Substitutions in a nanobody against a YbjN domain-containing protein

The target is a YbjN domain-containing protein from Micromonosporaceae. The site consists mostly of strands, with adjoining loops.

Target sequence: MAPLSVQGITTALDDRGDRYYVDEDGTVGGQWGKGMLTFDRMGEQGEILHVRVVAQRRLPADRLMEAYAFCNAWNHDKLLPKAYVHDTGQGDLILAGDITTDLEHGVAAPQLGVLLHAAIVTSAQFADEVADLP

Starting nanobody: QVQLVESGGGLVQAGGSLRLSCAASGSIPIFNYMGWYRQAPGKQRELVAAINSFGKTEYADSVKGRFTISRDNAKNTVYLQMNSLKPGDTAVYYCNLEPLRLRRFVDYWGQGTQVTVSS

The predicted pose of the binder on its target:
């Protein structure tokens, strides 16, 4: 068991063979399917893993009720990610998902690999289904 | 802490072309979207095109095949090549930058540049 770290995240992504980038603040991110994912450490000790996907596709604001219905169905039918709609106020809608995991007591490398795999697969599926909406 | 400066707008005849530029300066997180919105008088603002940090693009249906968004990450600059312009493309075009690592969606806007397409 080790504390959650940027190196733990990047090692798990390296083991998958994924392409990623690291920002100056330690945020890890990249493109998976039709979504951009970020992997952040949150909390006072960086103990909380936060994964966000933002779908590449945006919907016009007049499809708001459809976007809400899609996210509601997603959250009813899927375990991950927690889906939501951000109305930009500028005529378009961003569909996104979040996964938040408290690792206060650390994480073993194999467990972190499983967590990241699940986050990536489900988040990429989310973004791809947004892209496939009529 | 991000500033966006647009350029390249103007008056052009239908069928013509324009290239818009938007230079970003300040503290720019590497995971972001940049893009162009437009607003014609009496109409709602609409997304025209967006490009993320990795070059993935999204276009409004009304501009697909005619407009091309691109970015130069070394210069923190996004471009909109607008070909086959129509009078319906007349609008103020706004540059936008959205960092993705914040818990809230926070974005930055340029002041806009007028594009006028005469028939």
């Amino acid at each position: 068991m080790a504390p959650l770290s940027v190196q733990g995240i990047t090692t798990a992504l390296d083991d998958r063979g994924d392409r990623y980038y690291v920002d100056e603040d330690g945020t890890v991110g990249g493109q998976w399917g039709k979504g951009m994912l970020t992997f952040d450490r949150m909390g006072e000790q960086g103990e909380i893993l936060h994964v966000r996907v933002v779908a590449q596709r945006r919907l016009p604001a007049d499809r708001l009720m459809e976007a809400y219905a899609f996210c509601n169905a997603w959250n009813h039918d899927k375990l991950l990610p927690k889906a939501y709609v951000h109305d930009t106020g500028q005529g378009d809608l961003i569909l996104a998902g979040d996964i938040t995991t408290d690792l206060e007591h650390g994480v073993a490398a194999p467990q972190l690999g499983v967590l990241l795999h699940a986050a990536i697969v489900t988040s990429a599926q989310f973004a791809d289904e947004v892209a496939d909406l009529p | 802490q991000v500033q966006l400066v647009e350029s390249g707008g103007g008056l052009v005849q239908a069928g013509g072309s324009l290239r818009l530029s938007c230079a970003a300066s300040g503290s720019i997180p590497i995971f972001n979207y940049m893009g162009w919105y437009r607003q014609a008088p009496g109409k709602q603002r609409e997304l025209v095109a967006a490009i993320n940090s990795f070059g993935k693009t999204e276009y409004a249906d009304s501009v697909k095949g005619r407009f091309t968004i691109s970015r130069d990450n070394a210069k923190n600059t996004v471009y909109l090549q607008m070909n086959s312009l129509k009078p319906g493309d007349t609008a103020v075009y706004y540059c936008n930058l959205e960092p993705l690592r914040l818990r809230r969606f926070v974005d930055y806007w340029g002041q806009g540049t007028q594009v006028t397409v005469s028939s």

The site mixes nonpolar and aromatic side chains (target Y21, M36, V54, Y84 and I94) with charged ones (target D23, D25, R52 and R58). Numbering is sequential along each chain, and residues not marked as the target's belong to the binder. All structures and effects on binding are computed, not measured.

1. Provided P to L at position 29, R to G at 101, R to K at 103 and F to M at 105 are present, the binder's predicted hold loosens greatly. Of these residues, only F105 originally makes substantial contact, against target Y84, H86 and I94. Losing its ring may matter, but the variant cannot be placed reliably.

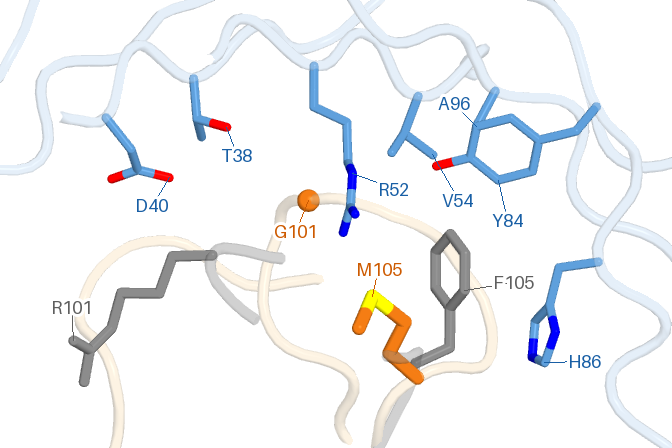
F to M at position 105 and R to G at 101, overlaid on the earlier pose, with old side chains gray, new ones orange and target residues, including R52, Y84 and H86, blue. Dashes in these pictures mark polar contacts in a single prediction; only those that persist from model to model count as bonds in the text.

2. If P to S at position 29, F to W at 54, E to P at 58 and L to I at 102 are introduced, the computed verdict is severe impairment. Beforehand, F54 lies against target Y21, G30, Q31 and M36. Tryptophan could crowd this patch, or proline could distort the binder's backbone, but no dependable pose distinguishes these possibilities.

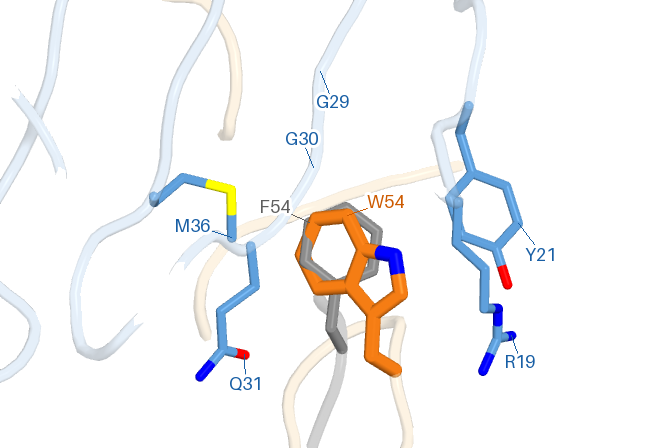
F to W at position 54, with target Y21, Q31 and M36.

3. Consider R to K at position 101 and R to L at 103. Relative to the running best, predicted affinity is lowered. K101 gains salt bridges to target D23 and D25, and L103 meets target M42 and bonds through its backbone to target R52. Although I30 loses its backbone hydrogen bond to target D23, the contacts do not readily explain the decline.

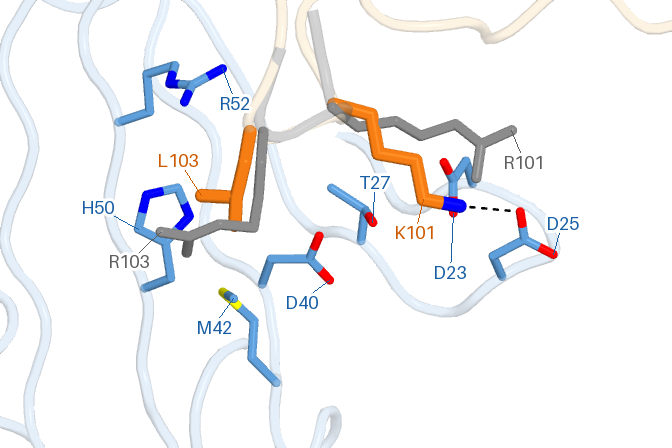
R to K at position 101 and R to L at 103, with target D23, D25, M42 and R52.

4. With F to Y at position 54 and L to M at 100, the modelled hold loosens sharply. Both original side chains touch target M36, and the variant has no trustworthy pose. An added hydroxyl or a longer, more flexible chain may suit this nonpolar surface poorly.

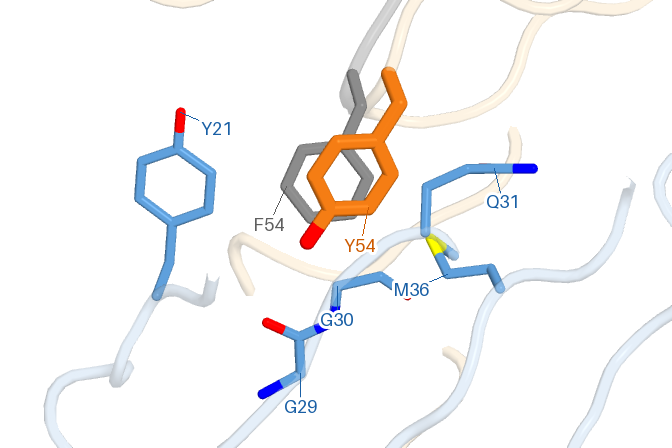
F to Y at position 54, with target Y21, Q31 and M36.

5. If I to V at position 30 and L to M at 100 are introduced, binding is predicted to suffer greatly. V30 still touches target D23 but loses the backbone hydrogen bond. M100 reaches beyond target M36 and V54 to target T38 and R52. Methionine is shared with the previous trial, suggesting that its wider reach is no better fit, though it is not tested alone.

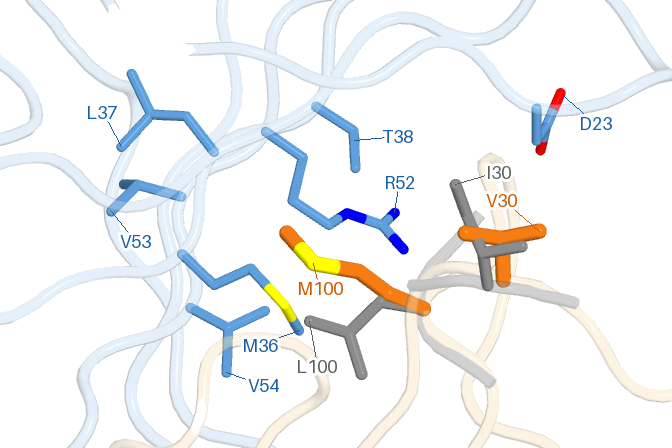
L to M at position 100 and I to V at 30, with target D23, M36 and V54.

6. Consider F to H at position 31, N to F at 52, L to I at 100 and F to W at 105. Expected affinity is much lower, and the binder's placement becomes uncertain. Histidine puts polarity where F31 spreads across target Y21, D23, T27 to G29 and T38, while phenylalanine cannot reproduce the hydrogen bond from N52 to target Q31. Either could contribute.

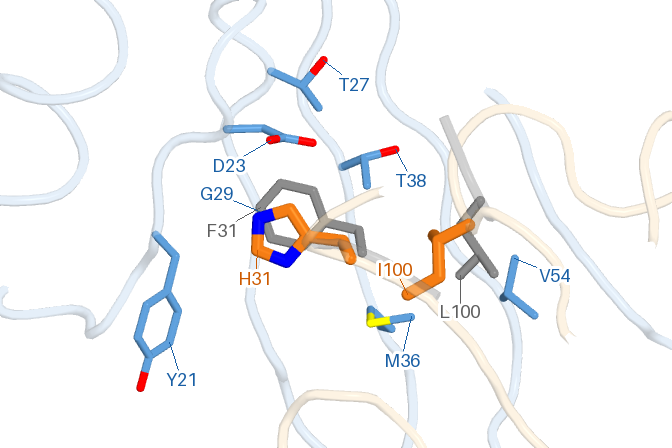
F to H at position 31 and L to I at 100, overlaid on the earlier pose, with target Y21, M36 and T38.

7. Provided F to L at position 31 and L to F at 100 are present, the predicted hold weakens greatly. No reliable pose emerges. The exchange plausibly removes a broad, flat contact around target G29 while adding too much bulk beside target M36.

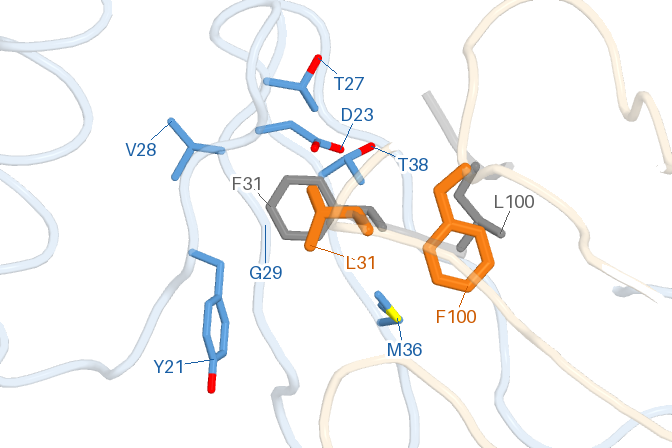
F to L at position 31 and L to F at 100, with target Y21, G29 and M36.

8. If K to A at position 56 and E to D at 58 are introduced, the computed verdict is improvement. A56 leaves target Q31 but stays against target Q56. D58 keeps contact with target R57 and adds a hydrogen bond to the backbone of target R58. A shorter acid and the loss of a positive charge may both suit this basic loop. This variant replaces the starting design as the running best.

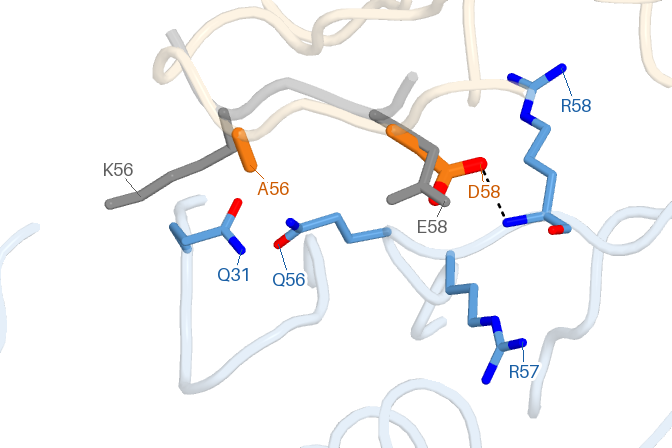
E to D at position 58 and K to A at 56, with target Q56, R57 and R58.

9. Consider Y to I at position 33 and E to T at 98. Predicted affinity is raised. I33 retains only the contact with target M36, and T98 gives up a salt bridge to target R58. However, F54 now reaches target G29, L100 target T38 and R101 target D25, so smaller side chains may let the loops settle more favorably. Both substitutions are carried forward.

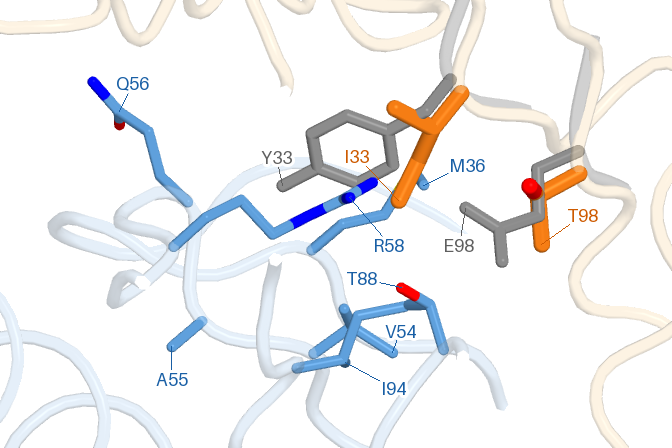
Y to I at position 33 and E to T at 98, with target M36, V54 and R58.

10. With I to R at position 30 and L to I at 100, the modelled hold stays about the same. R30 adds contact with target Y21, whereas I100 loses target T38 and R101 loses a salt bridge to target D23. Gains and losses may cancel, and neither substitution is kept.

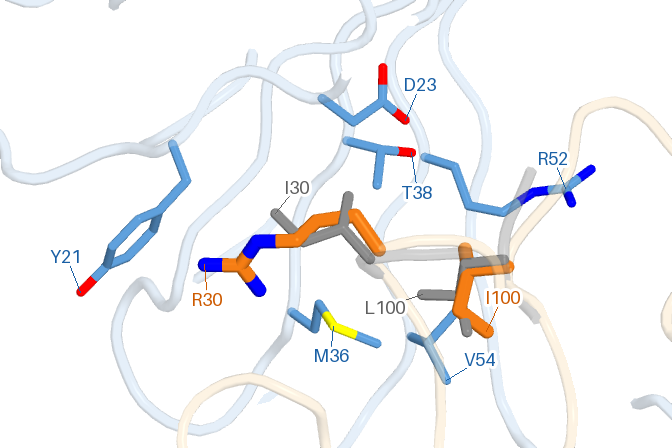
L to I at position 100 and I to R at 30, with target Y21, D23 and T38.

11. If N to H at position 32, N to R at 52, S to Y at 53 and L to D at 102 are introduced, severe impairment is predicted. Position 52 trades its hydrogen bond to target Q31 for bonds to the backbone of target A55 and Q56, and F54 loses touch with target G29 and Q31. The larger residues may unseat CDR2.

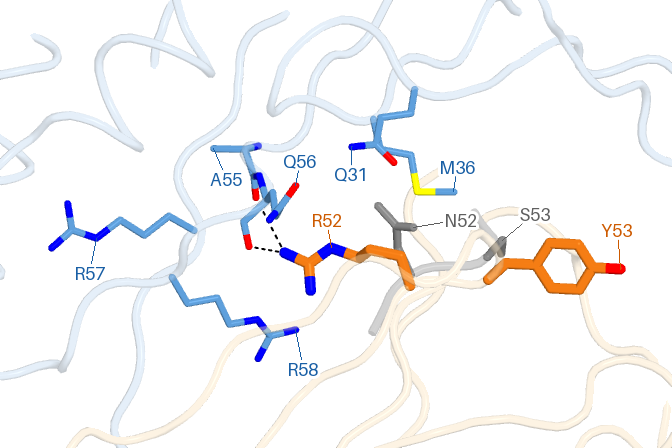
N to R at position 52 and S to Y at 53, with target Q31, M36 and Q56.

12. Consider A to S at position 56 and F to N at 105. Computed affinity falls steeply. S56 gains a hydrogen bond to target Q56, but N105 abandons the packing against target V54, H86 and I94, and L102 loses its backbone bond to target R52. A small polar amide probably cannot replace the ring there.

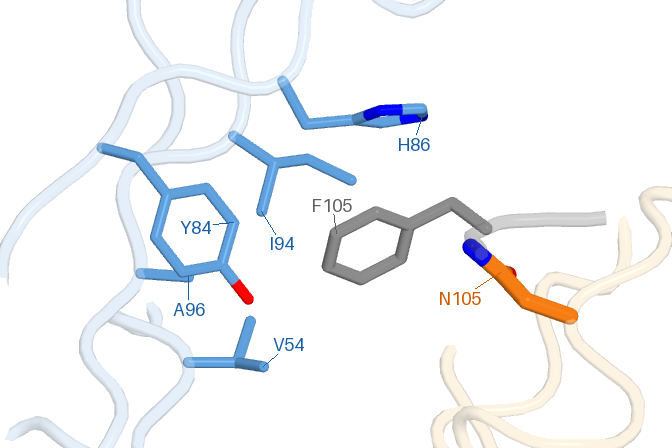
F to N at position 105, with target V54, H86 and I94.

13. Provided F to H at position 54 and R to E at 103 are present, the hold is expected to loosen greatly. H54 keeps target Q31 but loses target Y21, G29, G30 and M36, while E103 preserves the backbone bond to target R52. Lost packing is a likely cause, although the charge reversal may contribute.

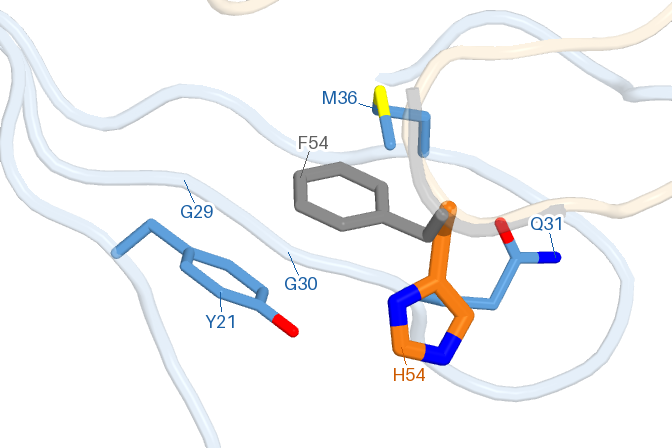
F to H at position 54, with target Y21, Q31 and M36.

14. If I to R at position 30, R to K at 101, L to P at 102 and D to H at 107 are introduced, the predicted verdict is improvement. R30 adds contact with target Y21 and bonds to the backbone of target V22. K101 keeps the salt bridges to target D23 and D25 and adds a hydrogen bond to target T27. H107, replacing an unengaged acid, bonds to target H86 and rests on target T88. These gains apparently outweigh the backbone bond to target R52 lost at position 102. All four substitutions enter the running best.

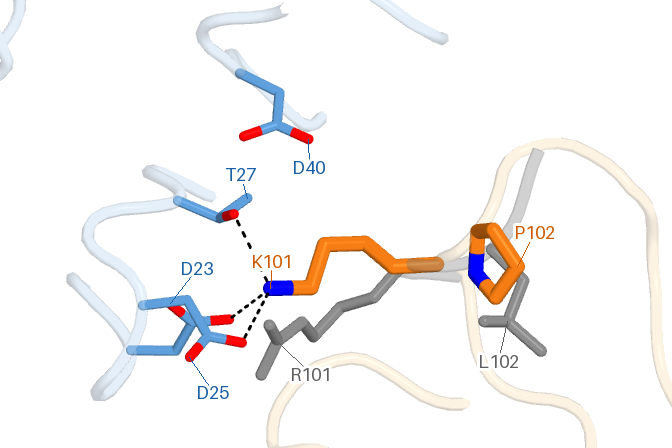
R to K at position 101 and L to P at 102, with target D23, D25 and T27.

15. Consider S to V at position 53 and L to I at 100. Predicted affinity is essentially unchanged. V53, like serine, only grazes target M36, and I100 reproduces leucine's contacts with target M36, T38 and V54. Either branched side chain appears to fit at position 100, and the running best stands.

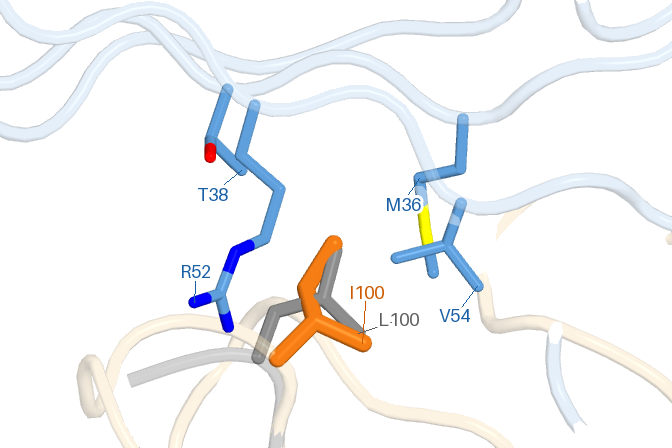
L to I at position 100, with target M36, T38 and V54.

16. With F to L at position 54 and F to Q at 105, the modelled hold loosens. L54 preserves most of the ring's contacts but loses target G29. Q105 retains target H86 and loses target R52, V54 and I94. Reduced packing probably explains the decline, and neither substitution is kept.

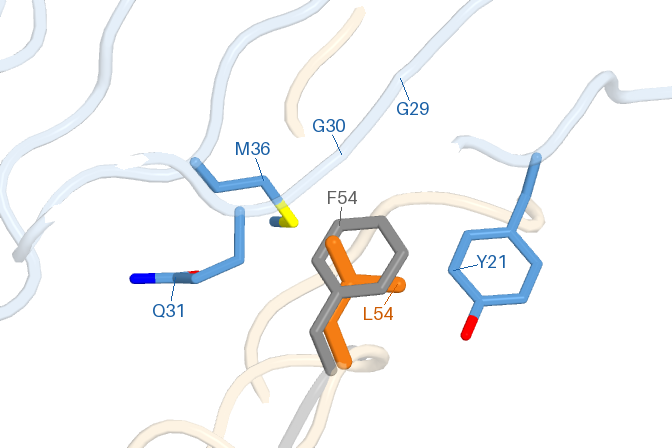
F to L at position 54, with target Y21, G29 and M36.

The best design overall comes from trial 14 and includes the substitutions of trials 8 and 9. It is predicted to bind far better than the start, through a confidently modelled interface.

Final sequence: QVQLVESGGGLVQAGGSLRLSCAASGSIPRFNIMGWYRQAPGKQRELVAAINSFGATDYADSVKGRFTISRDNAKNTVYLQMNSLKPGDTAVYYCNLTPLKPRRFVHYWGQGTQVTVSS

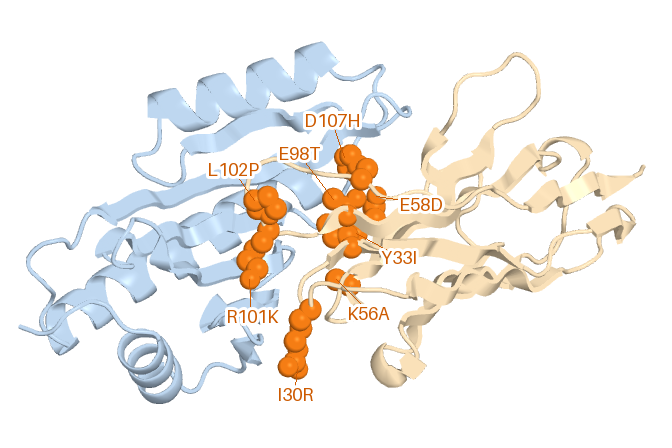
The final complex, with the target pale blue, the binder pale orange and side chains that differ from the start as orange spheres.

The predictions favor a nonpolar core: phenylalanine at positions 31 and 54 over target Y21, G29 and M36, leucine or isoleucine at 100 against target M36 and V54, and phenylalanine at 105 against target H86 and I94. Because substitutions always come in groups, these individual preferences are inferences.

Around that core, the predictions favor matched polar groups: K101 between target D23 and D25, R30 at the backbone of target V22, N52 at target Q31, H107 at target H86, and a small A56 with a short, acidic D58 beside the target's basic loop. Smaller residues at 33 and 98 are favored together. Framework Y37, R45, L47 and W109 engage the region of target R58, Q90 and D92 but remain untested. The changes to avoid are polar replacements for the core phenylalanines, resizing those rings, methionine or phenylalanine at 100, and bulk at 52. New polar contacts are not expected to make up for lost core packing.